Client: What is the target?

Consultant: It is an FHA domain-containing protein from Eubacteriales, possibly just one domain of it. The site lies mostly on its strands, with some loop and helix at the edges.

Client: Here is the target sequence: MTYVNNTHTMRVTRSLAMSSELSGAMICVRGAAVGKMIMLPSDKRMIVGRDSSVCNYAVSGLKVSRKHLEITYIGAMNKYRVVDYSSNGTFIGNHERLKKNYEYYLEPRTELKLGNSENIYKLK

And here is the starting design, a two-helix minibinder: QQQQLEQQYHRLGRREIALVFKVKALIRKSMVYEMKAQAGKATAADQRRNRRYAARWLKYDRRLDRVLRQLARVDRQLERAQRQQQQQQQQ

Predicted structure:
Amino acid sequence: MTYVNNTHTMRVTRSLAMSSELSGAMICVRGAAVGKMIMLPSDKRMIVGRDSSVCNYAVSGLKVSRKHLEITYIGAMNKYRVVDYSSNGTFIGNHERLKKNYEYYLEPRTELKLGNSENIYKLK
Amino acid sequence: QQQQLEQQYHRLGRREIALVFKVKALIRKSMVYEMKAQAGKATAADQRRNRRYAARWLKYDRRLDRVLRQLARVDRQLERAQRQQQQQQQQ
């Protein structure tokens, strides 16, 4: 919950550090899969990609790797730990490409694009 | 001008809160549908209903994005005004 303090010397920034979430999600906000969501239980490492035999959650797309990324919702921090394993990249925000095999901690509402897919996912 | 910015910030903040509640409520309904669909129990009526939920939370989510951008802009303007006030007090 965001609130506004009326003092001129203090601005209230929105903070989720005081709330505990049991589940995060990746929610498709644009593309052919719009409206679909991937539920991410807290502290559970989830593999996302095209190949359902190696992934906890399969997503479609020619540019999506069989094992594309790993994502873990960390409820205590209200952040998402993401590692990219893909050939075609994982992109955030304004097309910033994540360094392959590197660990990132992403905020809620960060937009993810797997490869150059038309599907854009937003973190809950 | 600073007073007008503070009033705008307050109005946008109230709108942000309302939109967050609407988006969260509709996302919860979509999560219920997804669980039902994964269990093989979703009917065609359930699917049609969830398409309406998804259309609605997408609409509100886009509005929330706009409000958040406006809040960031007003916040930067308030910071500039505050710095100018501090410089005047040091003269």

Consultant: All the structures and binding effects I describe are computed, and none is measured. Each round is compared with the baseline, the best design so far.

Client: What does L to W at position 58 do?

Consultant: It is predicted to weaken binding greatly. Binder L58, on helix 2, rests against target V29 and V34. With tryptophan, no reliable bound arrangement emerges, perhaps because the ring is too bulky for that spot.

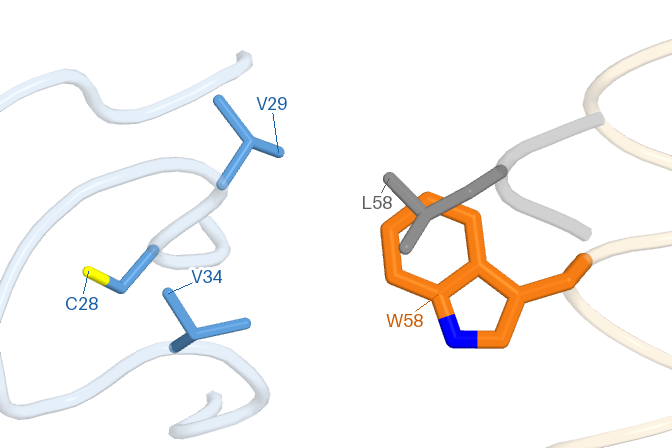
L to W at position 58 near target C28, V29 and V34, with the old side chain gray, the new one orange and target residues blue. The close-ups each come from a single predicted structure, whose polar contacts are dashed; the text counts only contacts that most of the models share.

Client: And H to F at position 10, with Q to M at position 82?

Consultant: Predicted affinity increases, and both swaps enter the baseline. Binder H10 has no lasting contact, whereas F10 meets target Y3 and M10, and its helix gains other contacts nearby. Binder position 82 stays unengaged. Added nonpolar packing may help, but neither swap is tested alone here.

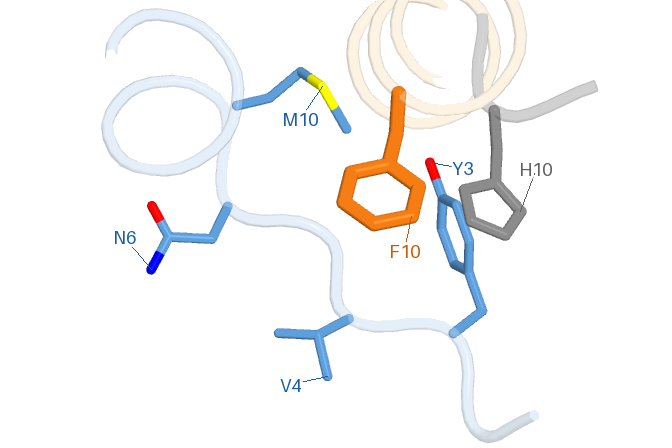
H to F at position 10, beside target Y3 and M10.

Client: What about D to R at position 61?

Consultant: That is predicted to destabilize the complex severely. Binder D61 forms salt bridges with target R109 and K122, while the arginine variant has no dependable pose. Repulsion between positive charges is the likely cause.

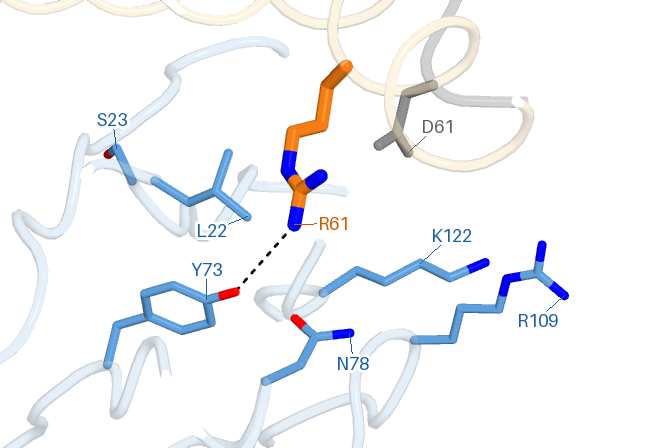
D to R at position 61, with target R109 and K122.

Client: How does L to F at position 71 fare?

Consultant: It is predicted to be neutral, so L71 stays. Either binder side chain lies against target R14, and the larger ring finds no new partner.

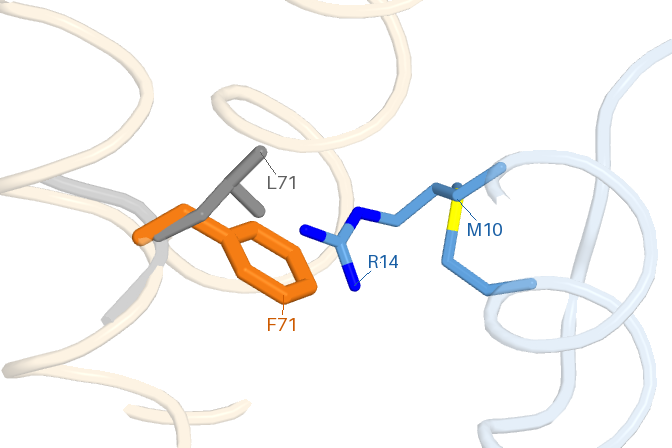
L to F at position 71, near target M10 and R14.

Client: Suppose we take F to E at position 10 and E to Q at position 34?

Consultant: The result is a poorer predicted binder, and we keep neither. Binder E10 still touches target M10 but loses Y3. Binder Q34 gives up a salt bridge to target K36, retains packing against M37 and adds a hydrogen bond to its backbone. Either change could be responsible.

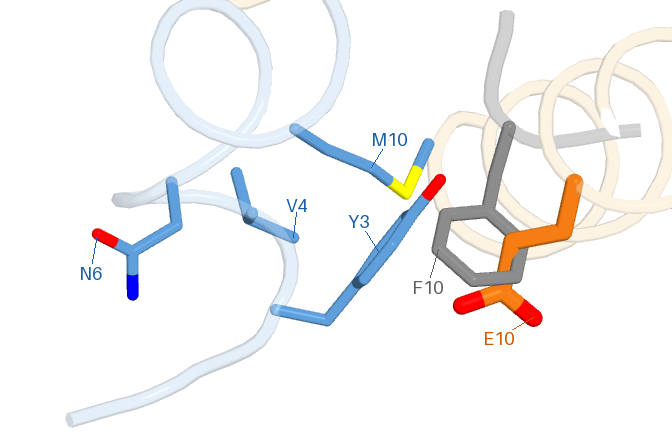
F to E at position 10, beside target Y3 and M10.

Client: And F to M at position 10, with R to K at position 28?

Consultant: Predicted affinity holds about level, and the baseline stands. The binder's new methionine keeps target M10 and trades Y3 for N6 and T7. Binder K28 only grazes target E21, where R28 makes a salt bridge, suggesting that bridge is dispensable.

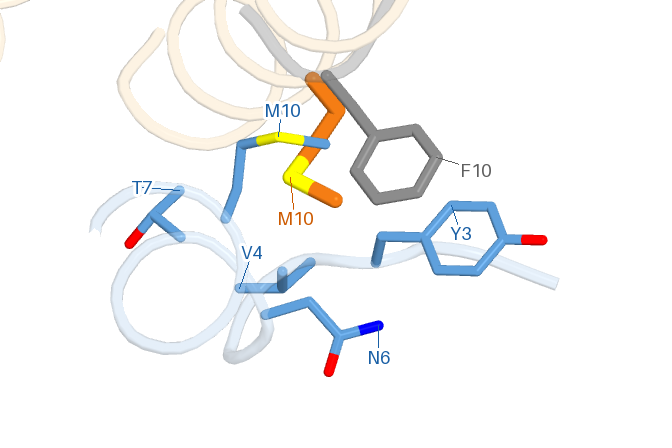
F to M at position 10, among target Y3, N6, T7 and M10.

Client: What happens with Q to N at position 8?

Consultant: It is predicted to be neutral and is not kept. Neither amide engages the target, though binder F10 loses touch with target Y3.

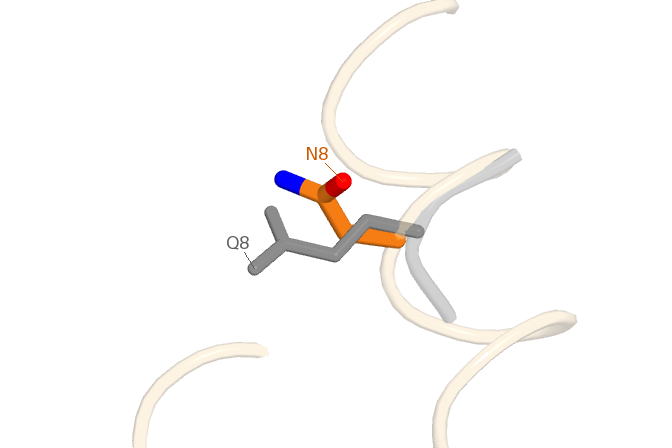
Q to N at position 8, with no target residue close enough to draw.

Client: How about Q to H at position 3 and I to Q at position 27?

Consultant: Predicted binding hardly changes, so neither carries forward. Binder Q3 brushes target N5, and H3 has no steady partner. Binder Q27 meets target I27, M37 and K124 just as isoleucine does, so a polar tip seems tolerable there.

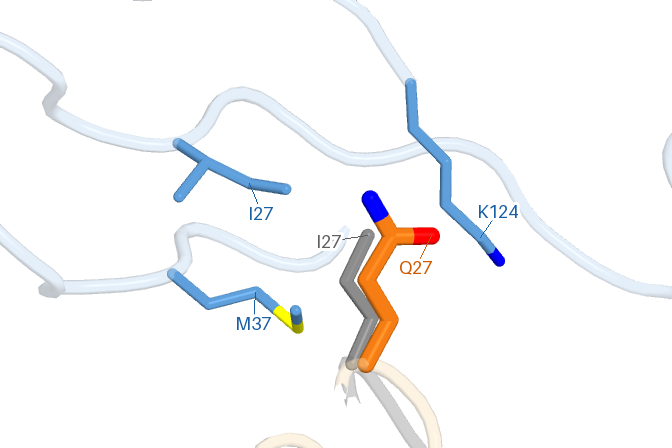
I to Q at position 27, against target I27, M37 and K124.

Client: What of K to A at position 24, with L to V at position 64?

Consultant: The pair is predicted to be deleterious and is dropped. Binder K24 makes a salt bridge with target E21 and hydrogen bonds to the backbone of A17 and S19, all of which alanine loses. Binder V64, like leucine, leans on target R109. The lost polar contacts are a plausible cause, though the shorter valine may contribute.

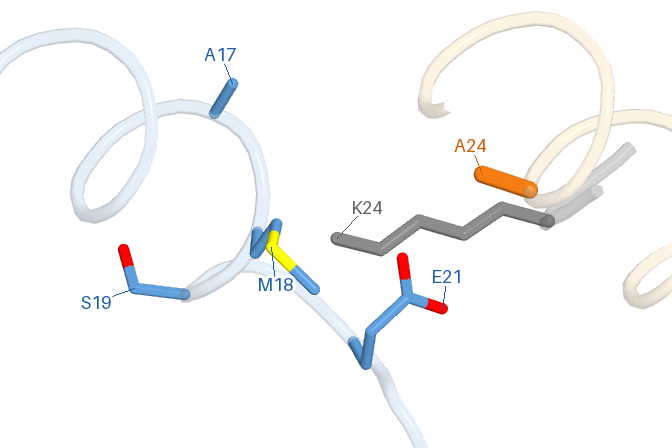
K to A at position 24, near target A17, S19 and E21.

Client: And E to R at position 6, with W to Y at position 57?

Consultant: This is a better predicted binder and becomes the baseline. Binder R6 loses the contact E6 has with target T7. Binder Y57 keeps target I27 but, unlike tryptophan, misses G35, while binder D61 now also presses against target K122. The smaller ring may let helix 2 settle, but the contacts don't clearly explain the gain or assign it to either swap.

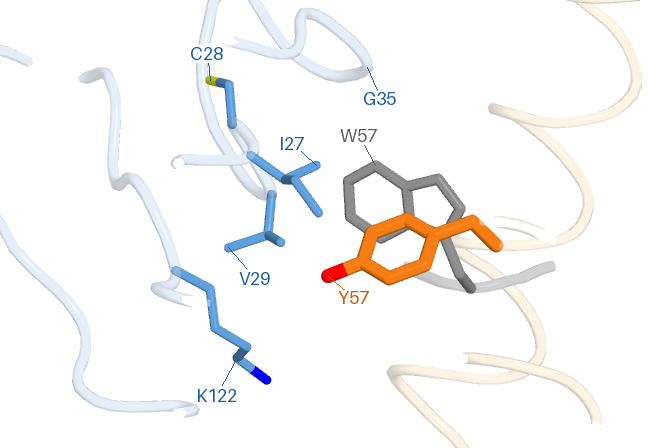
W to Y at position 57, with target I27, G35 and K122.

Client: What does S to M at position 30 do?

Consultant: It is predicted to strengthen binding, and it joins the baseline. Both binder residues contact target M37, but methionine offers a longer, flexible nonpolar surface that probably covers it better. The pose also shifts, and binder Q38 loses a hydrogen bond to target Y57.

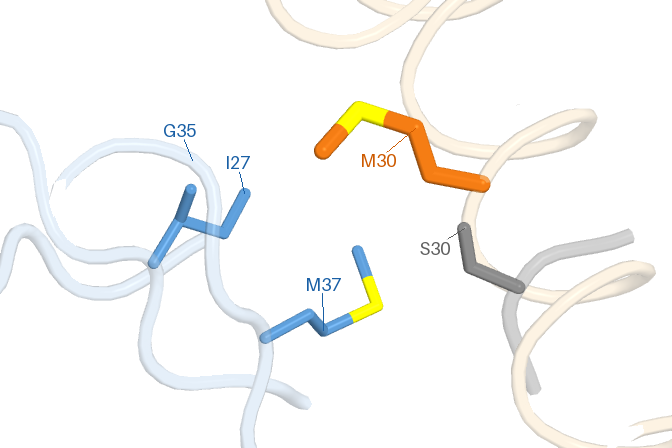
S to M at position 30, near target I27, G35 and M37.

Client: And M to L at position 31?

Consultant: Predicted affinity is essentially unchanged, so methionine remains. Binder L31 loses target S23 but keeps M37, M39 and K124, apparently preserving the packing that matters.

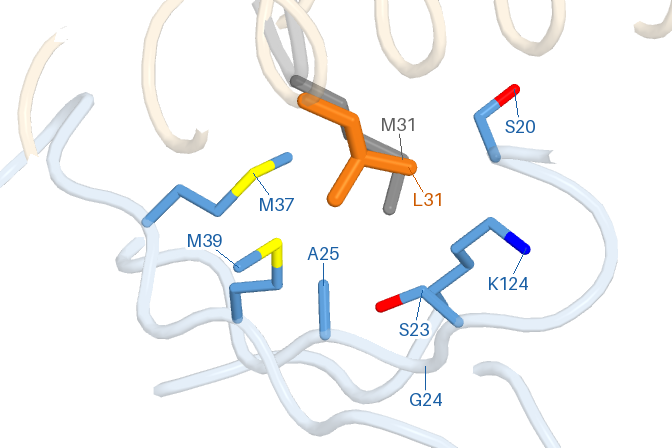
M to L at position 31, among target S23, M37, M39 and K124.

Client: What about R to K at position 14, with L to P at position 64?

Consultant: Predicted affinity decreases, and the baseline holds. Binder position 14 has no stable contact either way. Binder P64 scarcely reaches target R109, which leucine lies against. The pose moves, and binder D61 loses its bridge to R109, although binder R62 gains one to target E111. Proline may distort helix 2, but it isn't tested alone.

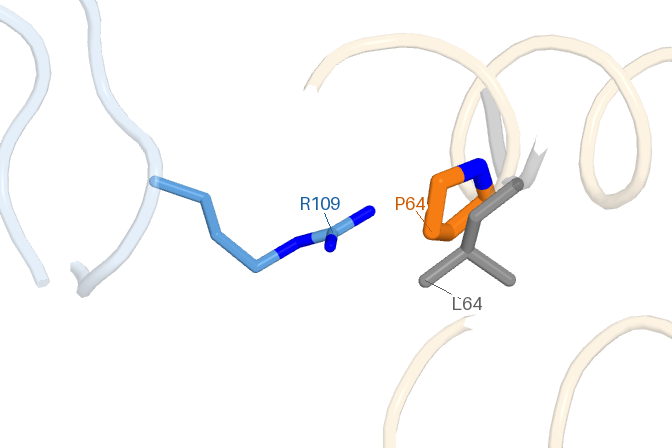
L to P at position 64 beside target R109, with the old binder overlaid on the new pose.

Client: How does F to H at position 10 turn out?

Consultant: It is predicted to be neutral, so F10 stays. The pose shifts, but in this baseline neither binder ring holds on to the target. Phenylalanine's earlier contacts therefore seem inessential by now.

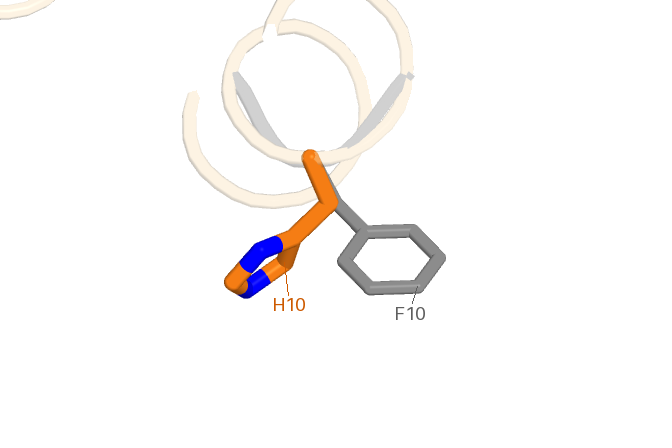
F to H at position 10, with the old binder overlaid on the new pose and no target residue close enough to draw.

Client: And I to P at position 27?

Consultant: It is predicted to destabilize the complex, so isoleucine stays. Either binder residue touches target I27 and K124, so the contacts don't explain it. Proline lacks the backbone NH a helix needs and may strain helix 1, which would fit glutamine being tolerated.

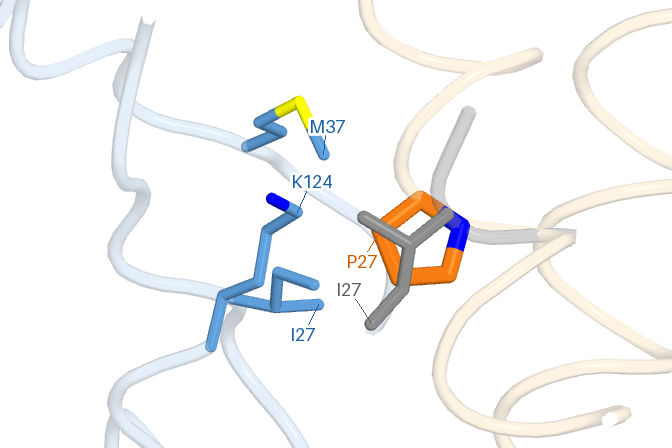
I to P at position 27, near target I27, M37 and K124.

Client: What about M to F at position 30, with L to I at position 58?

Consultant: That is a far poorer predicted binder, and neither swap survives. Binder F30 keeps target M37 and adds I27 and G35, while binder I58 keeps target V34 but loses V29. The pose shifts, pulling binder E34 and M35 off target M39. The rigid ring, the differently branched isoleucine or both may spoil the fit.

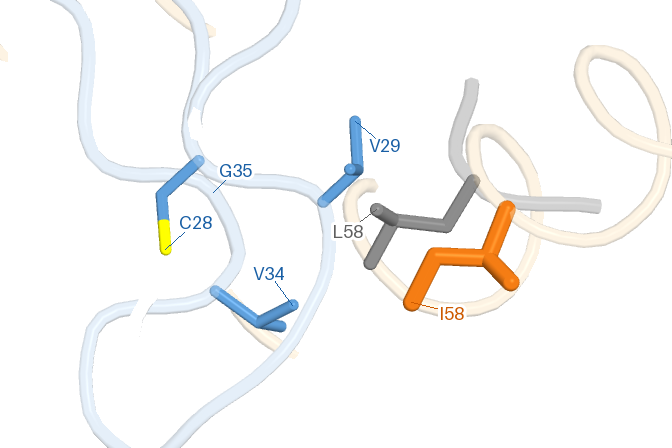
L to I at position 58, beside target V29 and V34.

Client: And E to F at position 16, with A to P at position 54?

Consultant: Together they are predicted to weaken binding, so we leave them out. Binder position 16 has no consistent contact before or after, and binder P54 sits against target G35 as alanine does. The pose changes, possibly because proline disturbs helix 2, but the contacts don't settle it.

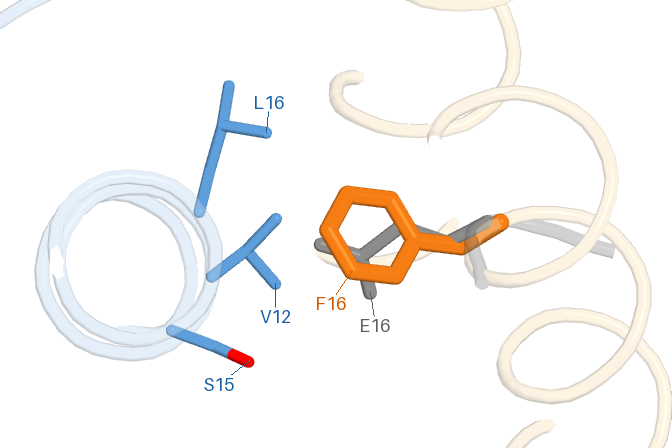
E to F at position 16 near target V12, S15 and L16, with the old binder overlaid on the new pose.

Client: What does Q to E at position 38 do?

Consultant: It is predicted to be neutral and is not adopted. Binder Q38 only skims target M39, and E38 has no firm contact in a shifted pose, so little appears to be at stake.

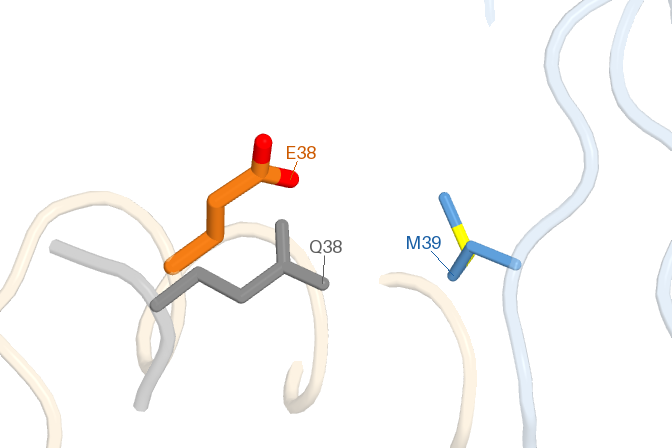
Q to E at position 38, near target M39.

Client: Which design is best overall?

Consultant: The baseline carrying R6, F10, M30, Y57 and M82. It is a far better predicted binder than the start, with a confidently modelled interface.

Its sequence is: QQQQLRQQYFRLGRREIALVFKVKALIRKMMVYEMKAQAGKATAADQRRNRRYAARYLKYDRRLDRVLRQLARVDRQLERAMRQQQQQQQQ

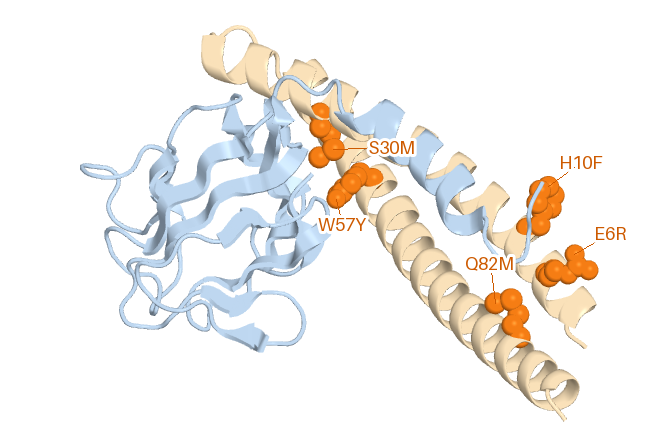
The final complex, with the target pale blue, the binder pale orange and side chains that differ from the start as orange spheres.

Client: So what does this target want from a binder?

Consultant: The predictions favor nonpolar packing beside an acidic patch. On helix 1, binder I27, M30, M31, E34 and M35 together cover target I27, M37 and M39. Methionine beats serine at 30, leucine can serve at 31, and glutamine appears acceptable at 27. Binder K24, which ends up against target M18, seems worth keeping.

On helix 2, they favor binder A54 against target G35, Y57 against target I27, and leucine at 58 against target V29 and V34. Binder D61 and D65 pair with target R109 and K122, while binder L64 and L68 flank that arginine.

They argue against tryptophan at binder position 58, positive charge at 61 and proline within the helices, most clearly at 27. Phenylalanine at 30 combined with isoleucine at 58 also fares badly, whereas the swaps tried at 8, 38 and 71 make little predicted difference.